User: The target is a carbonic anhydrase from bacteria, and the binder is a small designed protein.
Target sequence: MKLSTRDGQFPFATILSCIDSRVSAELVFDQGLGDIFSIRIAGNFVNQDILGSMEFACKIAGSKLIVVLGHTSCGAIKGACDDAKMGNLTHLLEKIKPAVASVKLPEEPANRTSKNDQFVDEVAKNNVSLAIDKIRIESPILKEMEDKGEIKIVGALYDVHNGRVDFYES
Starting binder sequence: DEEKLRQVDEHMNGLRRLIRKVKDKEQIAYTKRALRWLKKVKRRIKQSDDPDEINQLFVDGITIGQAVINMIKELN

Here is the predicted structure of the unmutated complex.
């Protein structure tokens, strides 16, 4: 079943990004900018509900683009690097820990913390790739659409210090 | 903010160039949607006095704009 709104079309693209406190989230629900679907979660990872939202956007509403956007100096990445524990945040950070483990250097545990910006940013970079892998593995619907060329899934990293967005190779 | 607007304009111009080169009607329509959306982003950046809102509009704008440019080039 293909849904459409009374006032227009569903978003043509979906962007998954972090909730970083330095960036206002009010753009998401502004009707004048309703041509994209913006999903924000600390650490820009996917879970079942985020996957469901992407499936509705692409399969039902006809969006052809999913962008997973990570960023440097990410607080959720830092929390995962430090193995922070606090209520439900503990479970959120567990979703990011595979990205921490994926970065081999530095080996010295004292340098694998939030105090090492280079480590944090490398984890953030790998986290985008892992999120994309997870979309493909855990959403047969989106994977099939991608394989058929009906949608494109891409990754990007925003460097908060120089303002550049670098795209991953597809 | 002038640099951000310049970069948004640069991406809008990239989309305009693609519209002239692409023959597939669905790709043209998709690219026009992205261009229309970037025009809205530009307008909102000009109207905003909130640096965080401006930065978010900018990041989302150039991210999606470039992603569409890359996707359409890859399809052609």
All the structures and binding effects we discuss are computed; none has been measured. Each variant is compared with the best design so far, the parent. Start with Lys40, on the binder's helix 2. Is K40H predicted to help or hurt the interaction with the target?

Model: Hurt, and by a large margin in the prediction. In the parent, the binder's Lys40 lies against the target's Leu33 and forms a salt bridge with the target's Asp35. With His40, the model no longer settles on a reliable placement for the binder, so there are no new contacts to read. A likely reason is charge: lysine is reliably positive, while histidine is shorter and mostly neutral at physiological pH, so it is a weaker partner for an aspartate. Lys40 stays.

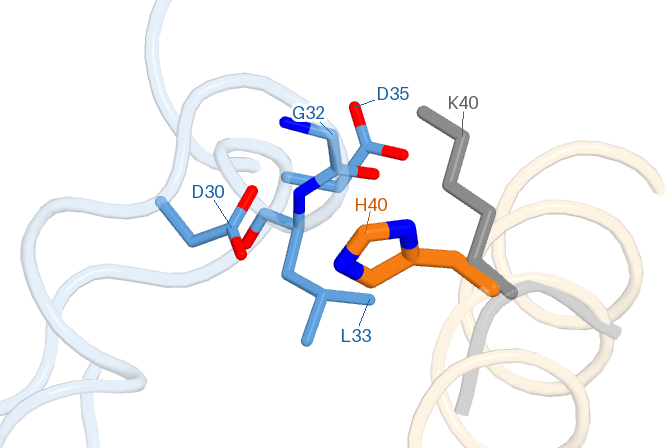
K40H, with the old side chain in gray, the new one in orange and target residues Asp30, Gly32, Leu33 and Asp35 in blue; the variant is laid onto the earlier design's pose. In every panel, a dashed line is a polar contact in that particular model; a bond that most other predictions lack is treated as absent in the text.

User: Next, His11 on helix 1. Is H11K a neutral change as far as predicted binding goes?

Model: No, it's predicted to be beneficial, and clearly so. The contacts don't explain why. Neither His11 nor Lys11 has a lasting contact with the target. Elsewhere, the binder's Ile64 gains packing on the target's Ile15, while the binder's Glu26 loses its salt bridge with the target's Lys64. That is a mixed exchange, and it doesn't account for the gain. H11K is carried forward, so the parent now has Lys11.

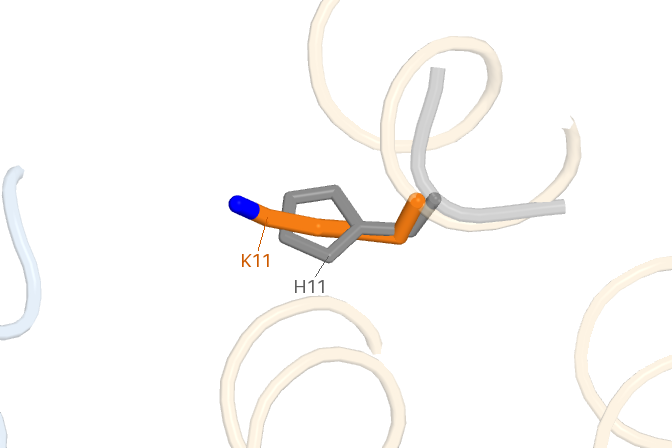
H11K, old and new side chains, with no target residue close enough to be drawn.

User: You mentioned Glu26, on helix 2. If E26D were adopted, would it be worth keeping for binding purposes?

Model: No, predicted binding declines sharply with it. That is surprising on the face of it, because in this parent Glu26 has no lasting contact with the target. Aspartate keeps the negative charge and is only one carbon shorter, yet the model loses confidence in where the binder sits. Nothing in the contacts says why. The parent keeps Glu26.

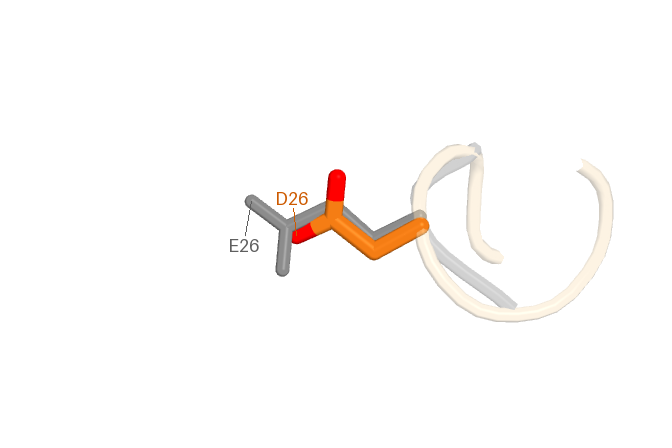
E26D, laid onto the earlier design's pose, with no target residue close enough to be drawn.

User: Arg33 is also on helix 2. Would R33L be expected to help or hurt?

Model: Neither, really; the predicted effect is about nil. Arg33 does three things in the parent: it hydrogen-bonds to the backbone of the target's Phe10, packs on the target's Phe12 and forms a salt bridge with the target's Asp35. Leu33 keeps only the packing on Phe12. The binder's Asp52 also picks up a contact with the target's Arg22. One inference is that greasy contact with Phe12 makes up for much of the lost polar bonding. With no predicted gain, Arg33 remains in the parent.

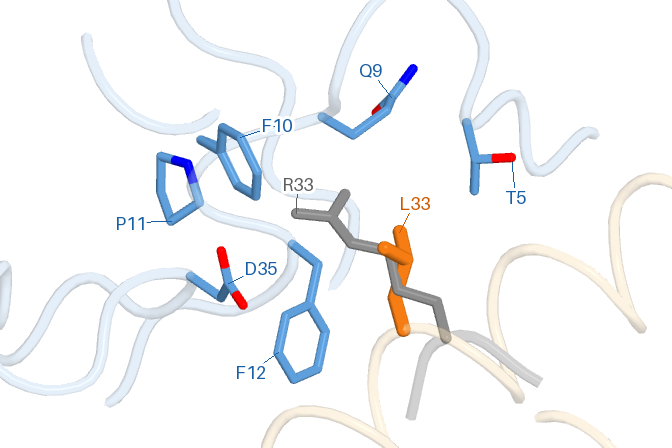
R33L, with target residues Thr5, Gln9, Phe10, Pro11, Phe12 and Asp35.

User: What about Trp37, one turn further along that helix? Is W37F a neutral change for predicted binding?

Model: Yes, neutral by the prediction. Trp37 packs on the target's Phe12, Leu33, Asp35 and Ile36, and Phe37 touches the same four. Phenylalanine is smaller but still flat, aromatic and greasy, which probably explains why so little changes. Around it, the binder's Asp60 gains a contact with Ile36 and Ile64 loses the one with Ile15. The parent keeps Trp37.

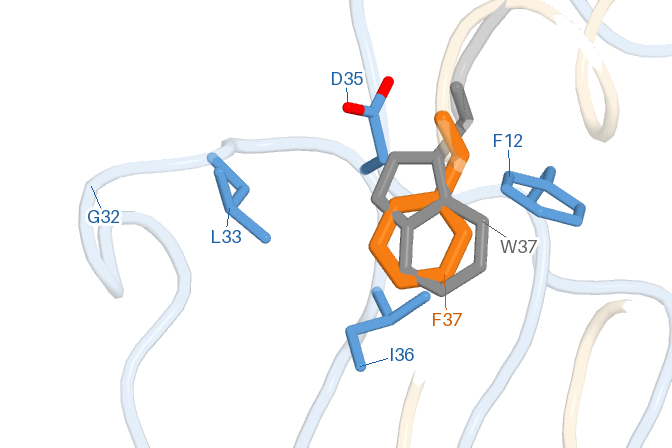
W37F, with target residues Phe12, Gly32, Leu33, Asp35 and Ile36.

User: Now Glu74, near the end of helix 3. If E74R were adopted, would it be worth keeping for binding?

Model: Not especially; predicted binding barely changes. Glu74 forms a salt bridge with the target's Lys152. Arg74 reverses the charge and puts two positive groups near each other, which ought to be unfavorable. As the predicted cost is negligible, this salt bridge probably contributes little in this pose. Glu74 stays in the parent.

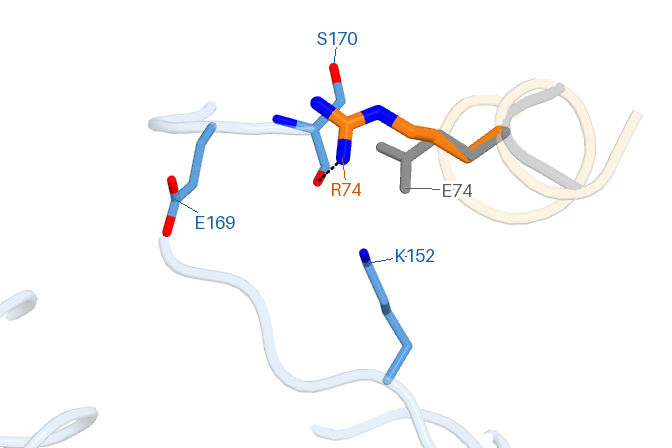
E74R, with target residues Lys152, Glu169 and Ser170.

User: Back to helix 2 and Tyr30. Is Y30F predicted to help or hurt?

Model: Neither, to any real extent in the prediction. Tyr30 hydrogen-bonds to the backbone of the target's Phe12 and packs on Phe12 and Lys64. Phe30 lacks the hydroxyl, so the hydrogen bond goes, but the packing on both residues remains. The aromatic ring therefore seems to matter more here than the hydroxyl. The parent still has Tyr30.

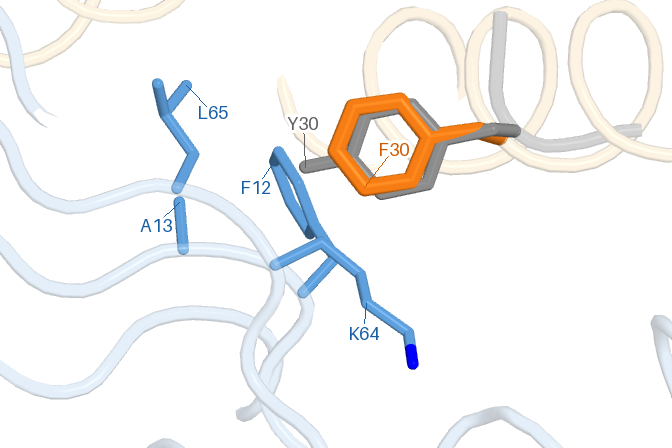
Y30F, with target residues Phe12, Ala13, Lys64 and Leu65.

User: Gln7 is on helix 1, like residue 11. Would Q7R be neutral for predicted binding?

Model: No, it's beneficial, a clear improvement in the prediction. Gln7 has only a marginal contact with the target's Gly163, whereas Arg7 hydrogen-bonds to that residue's backbone. Arginine's longer, charged side chain plausibly makes that bond easier to form. There are gains further off too: the binder's Tyr30 now packs on the target's Leu3 and Thr5, and Val59 on Ile19. Q7R is carried forward, giving a parent with Arg7 and Lys11.

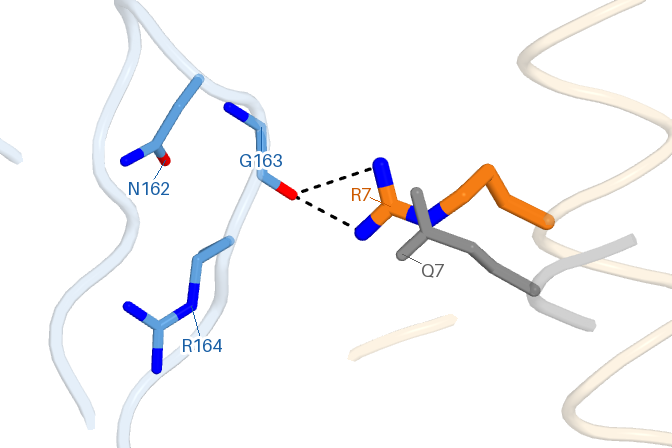
Q7R, with target residues Asn162, Gly163 and Arg164.

User: With that new parent, does E26D deserve a second look? Would it be worth keeping for binding purposes now?

Model: No, the predicted decline is again large. Glu26 now packs on the target's Ser4, which it did not do before. With Asp26, the binder's placement becomes unreliable once more. Aspartate's shorter reach could weaken a contact with Ser4, but the same change did just as badly when no such contact existed, so that can't be the whole story. Glu26 stays.

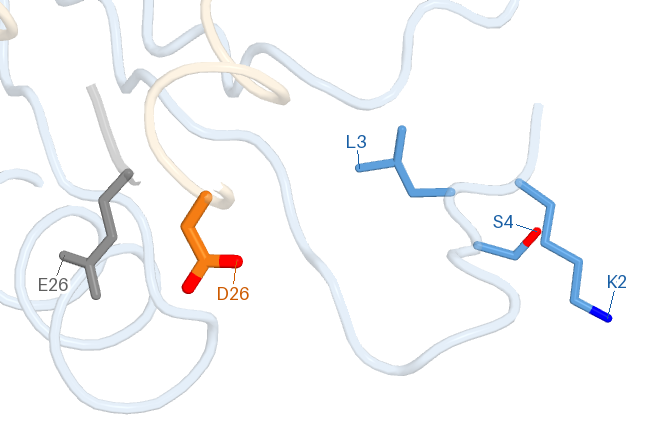
E26D in the newer parent, with target residues Lys2, Leu3 and Ser4.

User: On helix 3, Gln56 hasn't come up yet. Would Q56H be predicted to help or hurt?

Model: Hurt, with a large predicted loss. Gln56 packs on the target's Ile19 and Arg40, while His56 touches Val23 instead. The damage spreads: Tyr30 loses Leu3 and Thr5, and Val59 loses Ile19. Histidine's stiff ring probably can't lie along the surface as glutamine's flexible chain does. The parent keeps Gln56.

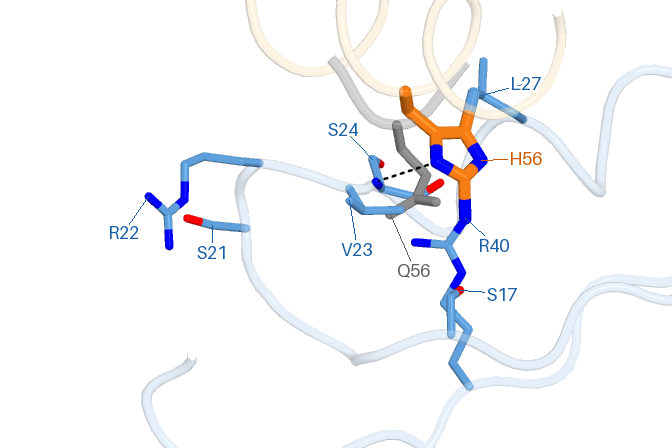
Q56H, with target residues Ser17, Ser21, Arg22, Val23, Ser24, Leu27 and Arg40.

User: Let me try Glu26 another way, keeping the length and removing the charge. Is E26Q neutral as far as predicted binding goes?

Model: No, it's detrimental, and the predicted loss is large. Glutamine is about the same size as glutamate but uncharged, and the model again can't place the binder reliably. So aspartate, which keeps the charge, and glutamine, which keeps the length, both fail in the predictions. The parent's one contact here, packing on the target's Ser4, doesn't explain such sensitivity. Glu26 is retained.

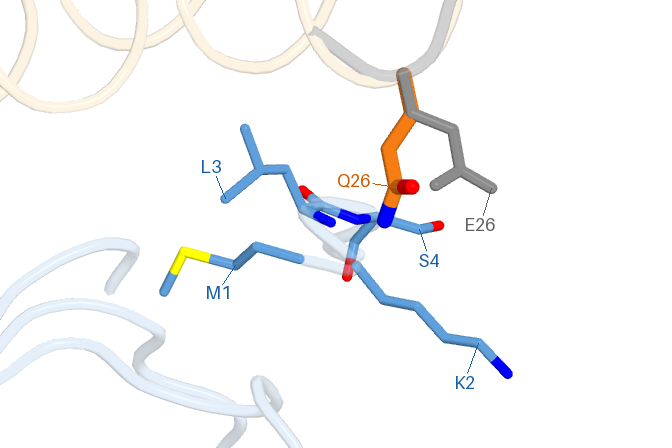
E26Q, laid onto the earlier design's pose, with target residues Met1, Lys2, Leu3 and Ser4.

User: And Glu74 with a greasy side chain? If E74I were adopted, would it be worth keeping?

Model: No, predicted binding drops a long way. The salt bridge with the target's Lys152 goes, and the whole binder shifts to a different pose. There, Ile74 packs on the target's Lys152, Val154 and Phe167, and its own backbone hydrogen-bonds to Lys152. Losing the salt bridge alone is a poor explanation, since E74R lost it at almost no predicted cost. More likely, a greasy residue here favors a different and poorer way of docking. Glu74 stays.

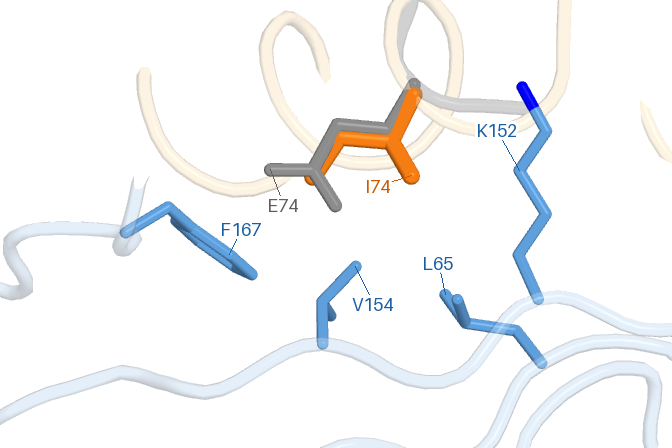
E74I, with the old binder laid onto the new pose and target residues Leu65, Lys152, Val154 and Phe167.

User: Glu53 is at the other end of helix 3. Would E53D help or hurt, by the prediction?

Model: Neither; the two come out about level. Glu53 has no lasting contact with the target, while Asp53 touches Leu27. Other contacts trade places: the binder's Trp37 gains Leu33, Asp52 gains Arg22 and Ile64 swaps Ile36 for Ala13, while Val59 loses Ile19 and Met71 loses Met1. Those gains and losses seem to cancel out. Glu53 remains in the parent.

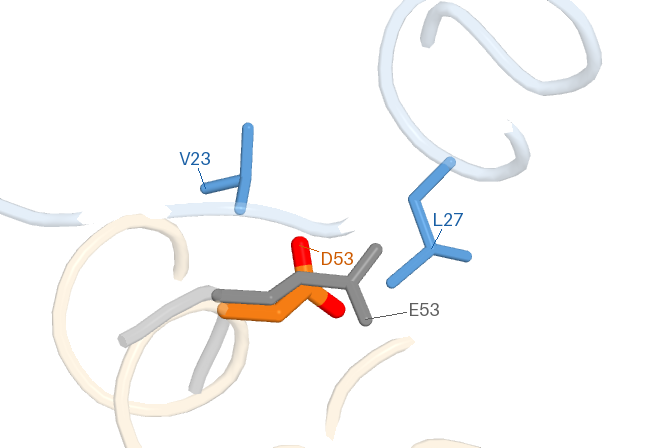
E53D, with target residues Val23 and Leu27.

User: Val59 keeps appearing in these contacts. Is V59G a neutral change for predicted binding?

Model: No, it's detrimental, with a large predicted loss. Val59 packs on the target's Ile19 and Tyr158. Glycine has no side chain to fill that space, and it also tends to loosen a helix, so either effect could be why the model can't place this variant with confidence. Val59 stays.

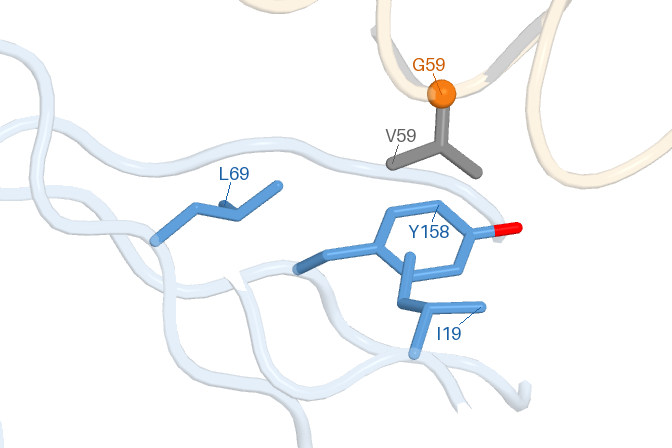
V59G, laid onto the earlier design's pose, with target residues Ile19, Leu69 and Tyr158.

User: Asn55 is one turn before it. If N55Q were adopted, would it be worth keeping for binding purposes?

Model: Yes, predicted binding clearly improves with it, though the contacts don't show why. Asn55 has marginal contact with the target's Ile19 and Tyr158, and Gln55 has only a marginal one with Tyr158. Elsewhere, the binder's Arg44 gains packing on Leu33, but Tyr30 loses Leu3 and Thr5, and Met71 loses Met1. On contacts alone, that looks no better. N55Q is carried forward, so the parent now has Arg7, Lys11 and Gln55.

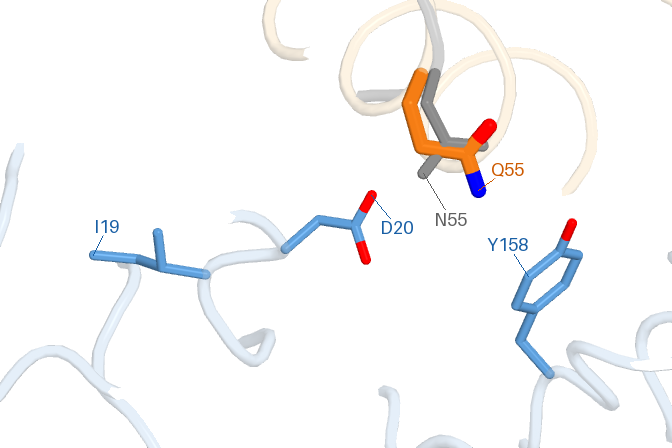
N55Q, with target residues Ile19, Asp20 and Tyr158.

User: Phenylalanine was tried at Trp37. Would a charged residue there, W37R, be predicted to help or hurt?

Model: Hurt, and badly, according to the prediction. In this parent, Trp37 packs on the target's Phe12, Asp35 and Ile36 and hydrogen-bonds to the backbone of Gly32. Arg37 gives all that up, bonding instead to the backbone of Leu27 and to Gln31 in a different pose. Arginine is charged and not aromatic, so it is probably a poor replacement in a greasy spot where phenylalanine was tolerated. Trp37 stays.

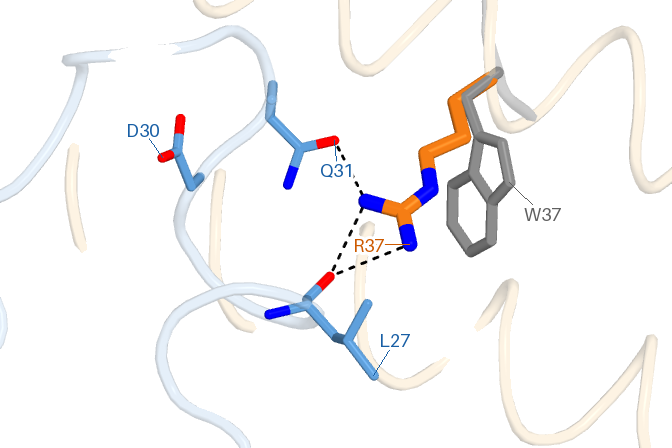
W37R, with the old binder laid onto the new pose and target residues Leu27, Asp30 and Gln31.

User: Arg33 could also be cut right back. Is R33G neutral as far as predicted binding goes?

Model: No, it's detrimental, again with a large predicted loss. Arg33 still bonds to the backbone of Phe10, packs on Phe12 and pairs with Asp35. Glycine can do none of this through a side chain, and the binder's placement becomes uncertain. Leucine, which kept the packing on Phe12, cost almost nothing in an earlier parent, so the likeliest problem is losing the side chain altogether, perhaps along with a looser helix. Arg33 stays.

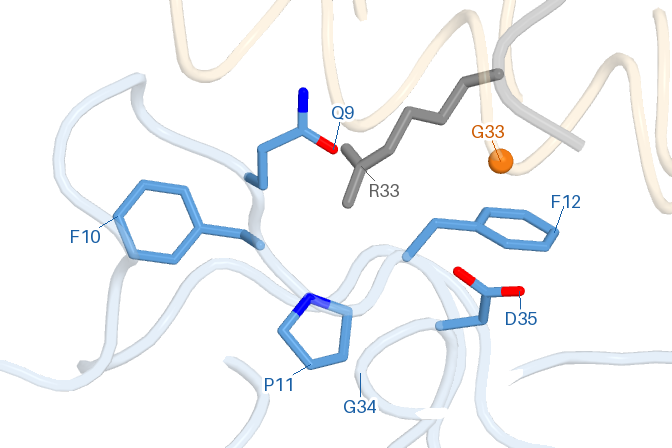
R33G, with target residues Gln9, Phe10, Pro11, Phe12, Gly34 and Asp35.

User: Which design is best overall, then?

Model: The parent as it now stands, which is the start plus H11K, Q7R and N55Q. It is predicted to bind far better than the starting design, and the model is confident of its interface.
Final binder sequence: DEEKLRRVDEKMNGLRRLIRKVKDKEQIAYTKRALRWLKKVKRRIKQSDDPDEIQQLFVDGITIGQAVINMIKELN

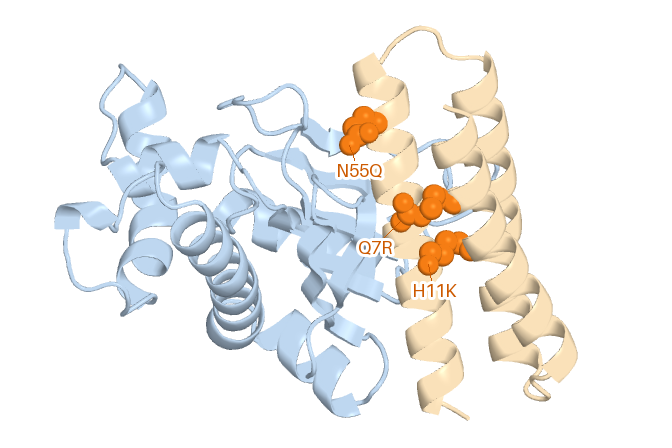
The whole final complex, with the target in pale blue, the binder in pale orange and the side chains that differ from the start as orange spheres.

User: So what does this target want from a binder?

Model: The predictions favor a greasy, aromatic face on helix 2, set against the target's Phe12, Leu33 and Ile36 and edged with positive charge near Asp35. Position 37 needs a large aromatic: tryptophan or phenylalanine serves, arginine does not. Position 30 also suits an aromatic, with or without the hydroxyl. Position 33 needs a real side chain that can cover Phe12; arginine and leucine are both acceptable, glycine is not. At 40, keep lysine, since histidine is predicted to fare far worse beside Asp35.

On helix 3, position 59 needs a side chain with some bulk, such as valine, against Tyr158, and 56 favors glutamine over histidine. Position 74 tolerates either charge but not isoleucine, which goes with a changed pose. Ile62, Thr63, Ile64 and Ala67 also line the modelled interface, but no change was tried at any of them, so their importance is untested.

On helix 1, arginine at 7 is favored, probably for its bond to the backbone of Gly163. Three preferences come without an explanation from the contacts: lysine over histidine at 11, glutamine over asparagine at 55, and glutamate at 26, where both close relatives are predicted to fail. What to avoid, then, is glycine at the contact positions 33 and 59, charge in place of the aromatic at 37, and the assumption that a residue with few contacts is free to change.